User: The target is an NAD dependent epimerase/dehydratase family protein from Betaproteobacteria.

Target sequence: MRVTLLRIPGIYATDRPGGAPRERVVRGTPVLAAHEDVYTNHIHADDLARCCIAALHRGRPQRVVHASDDTEMKMGDYFDLVADLAGLPRPPRITRAAAGEAISPVGLSFMSESRRLLNRRLHEELRVVLRYPTVREGLIGG

Starting nanobody, numbered sequentially along the chain: QVQLQESGGGLVQPGGSLRLSCAASGTISKLKYAGWYRQAPGKERELVASILGRGETYYAESVEGRFTISRDNVKNTLYLQMNSLKPEDTAMYYCRDNIELSWGQGTQVTVSS

Co-folded model of the target and the binder:
């Protein structure tokens, strides 16, 4: 039996309640100021399913694959895009110092590191062709 | 480039109904992310309702329960069904394609007793 580990970032989908991050935008939950903001990683739920299937057939033993799309966005830019598409106000920007009272502890944990996951193995080893390579395409197309 | 044409506005008594239409033409946009906005005299333009990619909707609090946004993908048309109209709903109503960032010319809705 093969064991391939998928490292899964923020999953999004547009075809179900809670699947797109518009609830945070509707609530007006702030994001960090641009100079303190962090990169986040994403994958559309349909493409994640494709990664899971591909890993069963083409996954290498004891291999970690980042199941992350090609998006290169900071968190605030991502939520600005969601707001713009929905016709809603962009989230307000606050300093990291102010964030402890405005953002839940779980939300703060997603802001604690700025990292871009490299998805080379998704493309080269799993040979997945992403249906939605970036969050803009996934939000518009999905 | 998307061109948008609103229709269906008019004069109606309080409690009445109107259905606005917004026909899109030009580019390949299907109004996947689109909305209705309104502007009363002397006020800023405000979102009334929006529709997202697979049909999920959002409404301004002032119209929720009374207005319904919908989309006909075959006709490439966005609708706003407005029920239980109030004088406060009097405004110029605009359609917007939120992907192409295009506006229509507007259609006037007047609710008066």

Advisor: Every structure and outcome here is computed, not measured.

User: What happens with serine 50 to alanine and arginine 54 to lysine in the binder? Ser50 hydrogen-bonds to the backbone of target Ala86, while Arg54 lies against Asp15 and bonds to Gly142's backbone.

Advisor: The pair is predicted to be neutral, so the starting design remains the running best. Ala50 only grazes Ala86, and Lys54 keeps the Gly142 bond. The serine's hydrogen bond seems dispensable here.

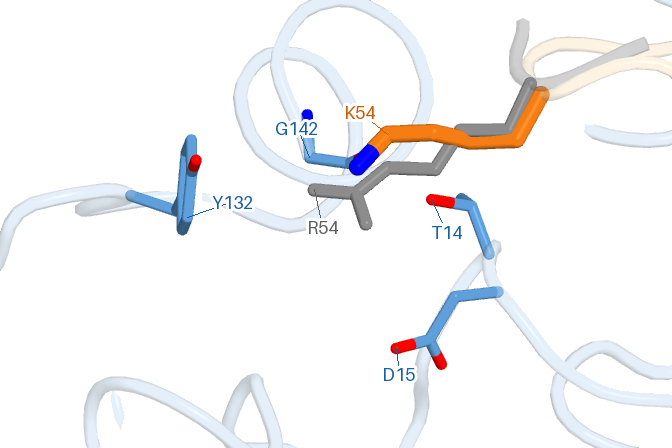
Arginine 54 to lysine near Asp15 and Gly142, with the old side chain gray, the new one orange and target residues blue. Throughout, dashed lines are the polar contacts of just the one model drawn; only those that persist from model to model count as bonds in the text.

User: What about tyrosine 33 to glutamine, serine 50 to threonine and isoleucine 99 to asparagine? Tyr33 rests on target Leu85 and Leu139, bonding to the latter's backbone; Ser50 bonds to Ala86, and Ile99 touches Ile140.

Advisor: This variant scores far below the running best, and no reliable pose emerges. Putting polar amides against hydrophobic target residues may be costly, though no mutation is isolated.

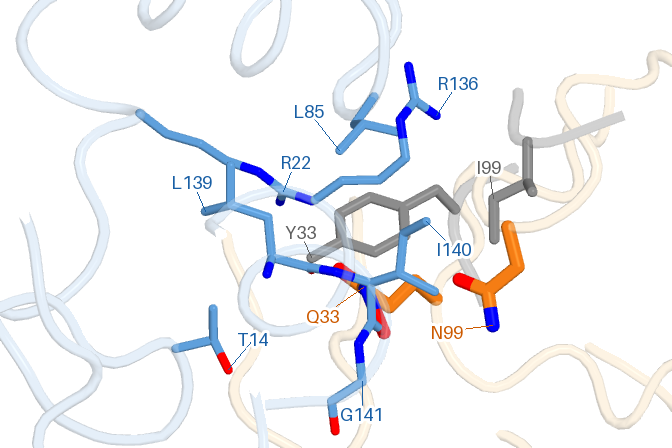
Tyrosine 33 to glutamine and isoleucine 99 to asparagine, with target Leu85, Leu139 and Ile140.

User: And tyrosine 33 to isoleucine with serine 50 to aspartate, at those same Leu85, Leu139 and Ala86 contacts?

Advisor: A large predicted loss follows, with no dependable placement of the binder. Aspartate could be unwelcome beside a backbone carbonyl, but isoleucine may contribute too.

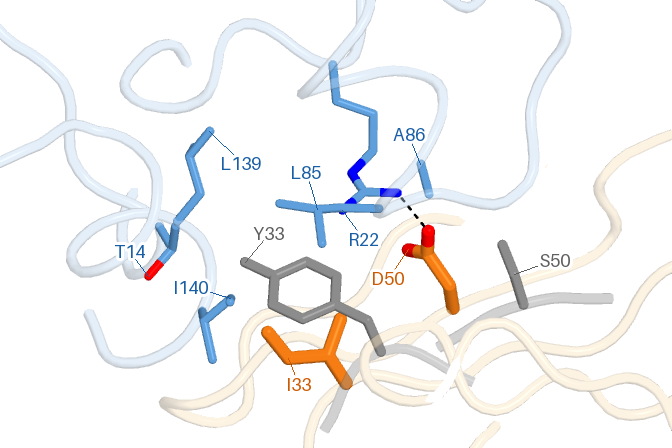
Tyrosine 33 to isoleucine and serine 50 to aspartate, near target Leu85, Ala86 and Leu139.

User: Binder Leu52 in CDR2 touches target Arg22 and Ala86. How does leucine 52 to phenylalanine fare?

Advisor: The modelled interaction gets stronger, and this becomes the running best. Phe52 keeps those contacts and adds Ala20, Val82 and Leu85. The broad ring probably covers this largely nonpolar patch more fully.

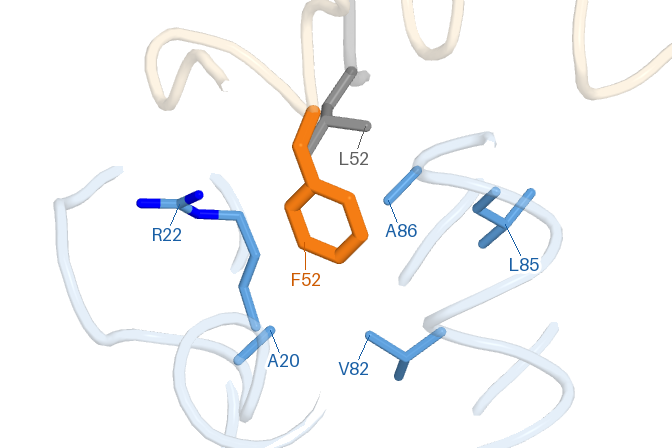
Leucine 52 to phenylalanine among target Ala20, Arg22, Val82, Leu85 and Ala86.

User: With Phe52 in place, what about tyrosine 33 to phenylalanine and serine 50 to asparagine? The old residues still bond to the backbone of target Leu139 and Ala86, respectively.

Advisor: The predicted effect is strongly negative, and the pose is uncertain. Either the missing tyrosine hydroxyl or the bulkier residue at 50 could be responsible.

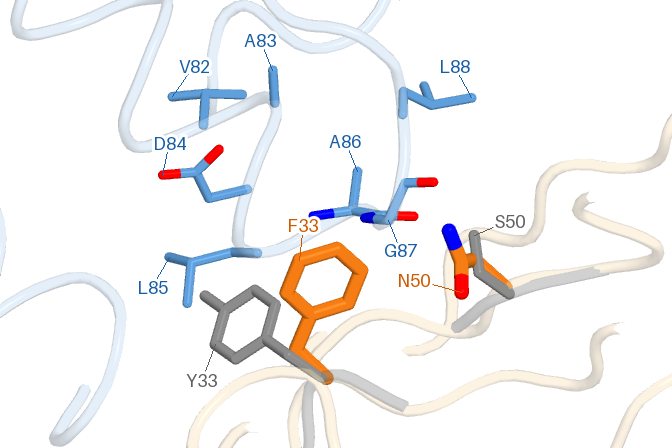
Tyrosine 33 to phenylalanine and serine 50 to asparagine, laid onto the earlier pose near target Leu85 and Ala86.

User: Next is tyrosine 33 to lysine with asparagine 98 to methionine. Both old residues touch target Leu85, and Asn98 in CDR3 bonds to its backbone.

Advisor: The combination is predicted to be highly deleterious, leaving no trustworthy pose. Methionine's side chain cannot replace that bond, and lysine brings charge toward leucines; either might matter.

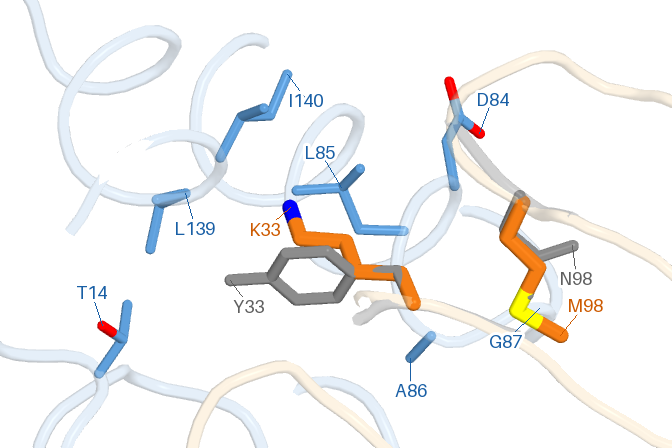
Tyrosine 33 to lysine and asparagine 98 to methionine, overlaid on the earlier pose near target Leu85 and Leu139.

User: What does phenylalanine 52 to serine do, where the ring spans target Ala20, Arg22, Val82, Leu85 and Ala86?

Advisor: It scores far below the running best, without a convincing pose. This mutation stands alone, so it suggests that nonpolar bulk at 52 is central to the interface.

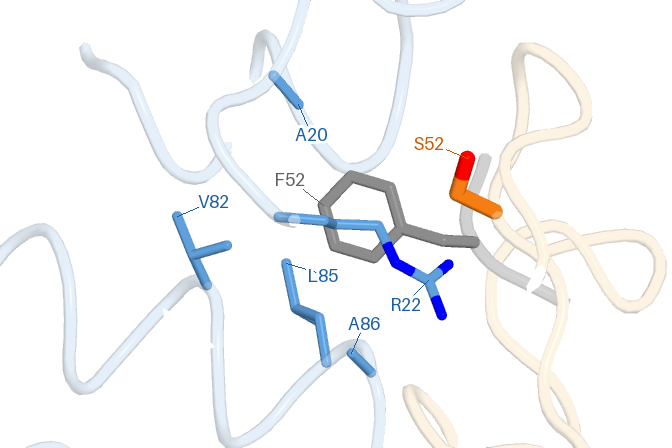
Phenylalanine 52 to serine, with target Arg22, Val82, Leu85 and Ala86.

User: Consider tyrosine 33 to threonine, phenylalanine 52 to leucine and arginine 54 to glutamine. Tyr33 touches target Leu85 and Leu139, Phe52 covers its patch, and Arg54 bonds to Thr14 and Gly142.

Advisor: The modelled interaction gets weaker. Thr33 retains only Leu85, Leu52 touches Thr14, Leu85 and Ala86, and binder Lys32 loses Ile140 and Gly142. Gln54 bonds to Thr14, His44 and Tyr132, apparently without compensating. The loss fits the earlier preference for phenylalanine at 52.

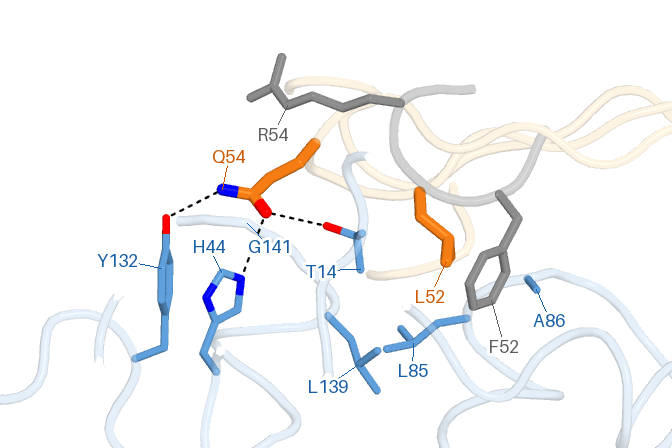
Phenylalanine 52 to leucine and arginine 54 to glutamine, near target Thr14, His44, Leu85 and Tyr132.

User: How about glycine 53 to leucine and tyrosine 58 to leucine? Gly53 just brushes target Thr14, and Tyr58 sits against Val26 and Leu88.

Advisor: The variant scores level with the running best, which stays. Leu53 meets Thr14 and Gly142, while Leu58 keeps Leu88 but gives up Val26. Gains and losses may cancel.

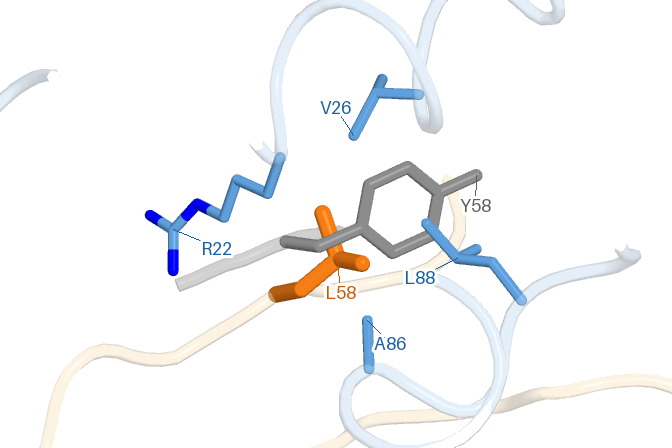
Tyrosine 58 to leucine near target Val26 and Leu88.

User: And lysine 32 to arginine, tyrosine 33 to tryptophan and phenylalanine 52 to methionine? Lys32 touches target Ile140 and bonds to the backbone of Leu139, Ile140 and Gly142; Tyr33 and Phe52 share Leu85.

Advisor: The predicted effect is negative. The binder adopts another pose, with Arg32 on Leu88, Trp33 on Arg22, Leu85, Ala86 and Leu139, and Met52 on Leu85 alone. Tryptophan seems to take over part of the phenylalanine's patch, though blame cannot be apportioned.

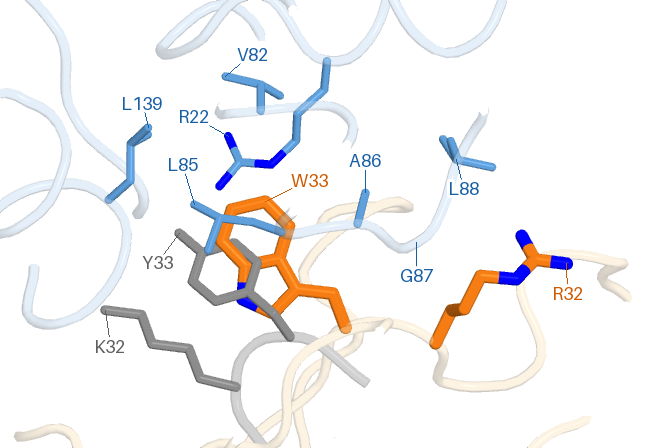
Tyrosine 33 to tryptophan and lysine 32 to arginine, with target Arg22, Leu85, Leu88 and Leu139.

User: What about serine 29 to alanine, arginine 54 to lysine and isoleucine 99 to tryptophan? Ser29 has no lasting target contact, Arg54 bonds to Thr14 and Gly142, and Ile99 touches Ile140.

Advisor: They bring a predicted gain, and all carry forward in the new running best. Ala29 skims Ile140, Lys54 keeps both bonds and touches Asp15, and Trp99 reaches Leu85, Arg136 and Ile140. Wider nonpolar coverage might help, but no single mutation earns the credit.

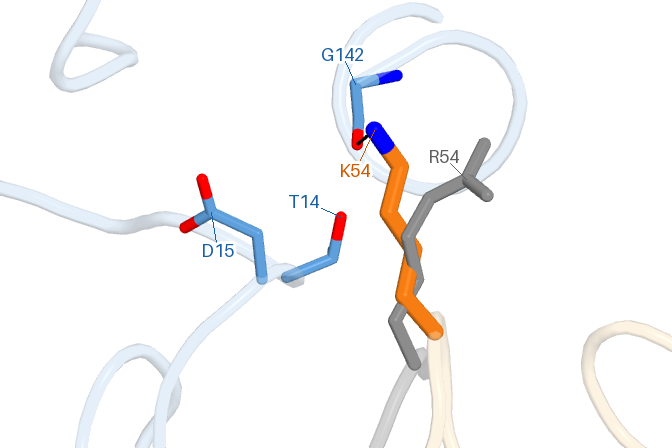
Arginine 54 to lysine beside target Thr14, Asp15 and Gly142.

User: What comes of tyrosine 33 to phenylalanine with serine 50 to tyrosine, where the old side chains bond to target Leu139 and Ala86?

Advisor: The predicted loss is large, and no pose is credible. A ring may not fit at 50, although that position has only changed alongside others.

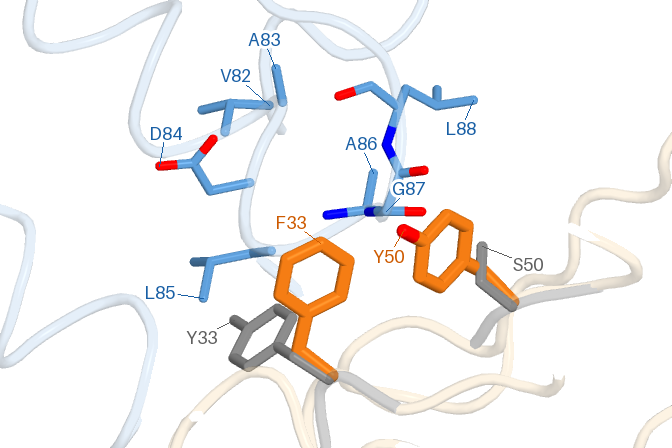
Tyrosine 33 to phenylalanine and serine 50 to tyrosine, superimposed on the earlier pose near target Ala86 and Gly87.

User: Now take phenylalanine 52 to tyrosine and glutamate 56 to lysine. Phe52 lies on the patch around target Ala86, and Glu56 forms a salt bridge with Arg22.

Advisor: The modelled interaction gets much weaker, with no settled pose. Lysine would face a like charge, and tyrosine could bury a hydroxyl; either is a plausible cause.

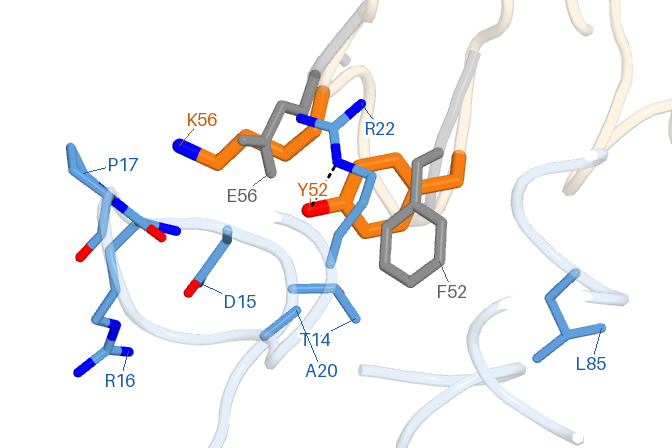
Phenylalanine 52 to tyrosine and glutamate 56 to lysine, near target Ala20, Arg22 and Leu85.

User: What does tyrosine 33 to phenylalanine do alone, given the tyrosine's contacts with target Leu85 and Leu139?

Advisor: It is predicted to be neutral and is not kept. Phe33 touches Leu85, Leu139 and Ile140, and binder Lys32 picks up a bond to Leu139's backbone. The hydroxyl thus looks expendable, which implicates Tyr50, and probably Asn50, in the earlier pairings.

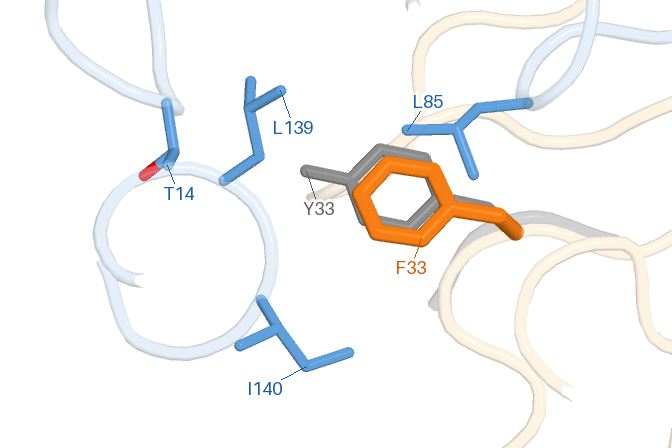
Tyrosine 33 to phenylalanine beside target Leu85, Leu139 and Ile140.

User: And asparagine 98 to phenylalanine with tryptophan 99 to leucine? Asn98 bonds to target Leu85's backbone, and Trp99 contacts Leu85, Arg136 and Ile140.

Advisor: This scores far below the running best and yields no reliable pose. Both variants replacing Asn98 fare badly, hinting that its bond or compact size matters, though each carries another mutation.

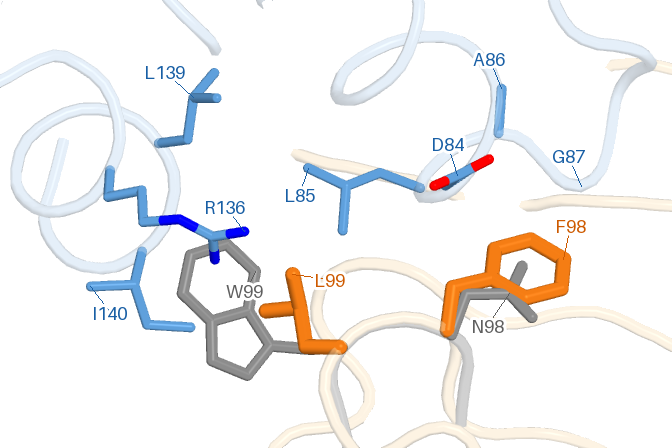
Asparagine 98 to phenylalanine and tryptophan 99 to leucine, placed on the earlier pose near target Leu85, Arg136 and Ile140.

User: What about tyrosine 33 to alanine and tryptophan 99 to isoleucine? Tyr33 touches target Leu85 and Leu139; Trp99 touches Leu85, Arg136 and Ile140.

Advisor: The pair is predicted to be beneficial and becomes the running best. Ala33 keeps Leu85, Ile99 keeps Ile140, and Phe52 trades Arg22 and Val82 for Thr14, while binder Leu47 and Ser50 settle against Leu88 and Ala86. Smaller side chains may let the binder reseat, but the contacts do not fully explain the gain. Evidently neither ring is essential.

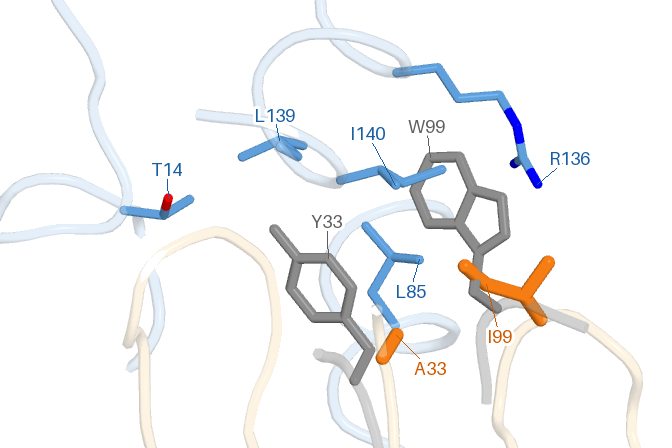
Tryptophan 99 to isoleucine and tyrosine 33 to alanine, with target Leu85, Leu139 and Ile140.

User: How does lysine 54 to histidine fare? Lys54 bonds through its backbone to target Thr14 and lies along Asp15, Gly141 and Gly142.

Advisor: The result is a predicted loss. His54 keeps Thr14, Asp15 and Gly141 but misses Gly142. A long, positive side chain probably suits the acidic Asp15 and the end of the target chain better.

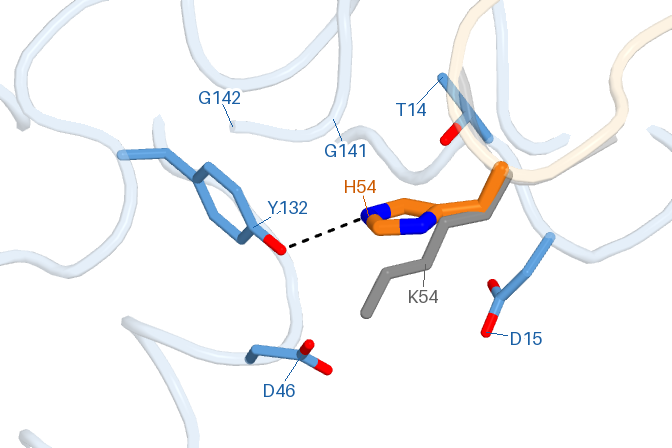
Lysine 54 to histidine near target Thr14, Asp15, Gly141 and Gly142.

User: Which design is best overall, and what does this target want?

Advisor: The best carries serine 29 to alanine, tyrosine 33 to alanine, leucine 52 to phenylalanine and arginine 54 to lysine. It scores far above the start, with moderate confidence in its predicted interface.

Final sequence: QVQLQESGGGLVQPGGSLRLSCAASGTIAKLKAAGWYRQAPGKERELVASIFGKGETYYAESVEGRFTISRDNVKNTLYLQMNSLKPEDTAMYYCRDNIELSWGQGTQVTVSS

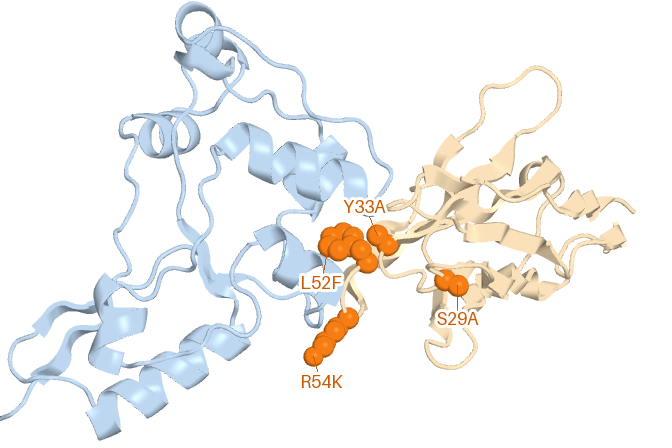
The whole final complex, with the target pale blue, the binder pale orange and side chains differing from the start as orange spheres.

The predictions favor nonpolar coverage of target Leu85, Ala86, Leu88, Leu139 and Ile140, edged by backbone hydrogen bonds. Binder position 52 gives the clearest signal, preferring phenylalanine to leucine and especially serine. Position 54 suits lysine or arginine near Asp15 and Gly142, while the backbone from 53 to 56 bonds to Leu139 and Thr14.

More tentatively, they favor a small residue at 50, asparagine at 98 and a hydrophobic residue at 99 against Ile140. Alanine suffices at 33, while Lys32 touches Ile140 and Tyr58 covers Arg22, Val26 and Leu88. They disfavor histidine at 54 and, judging from combined mutations, anything larger than serine at 50, bulky nonpolar residues at 98, and lysine at 56 near Arg22.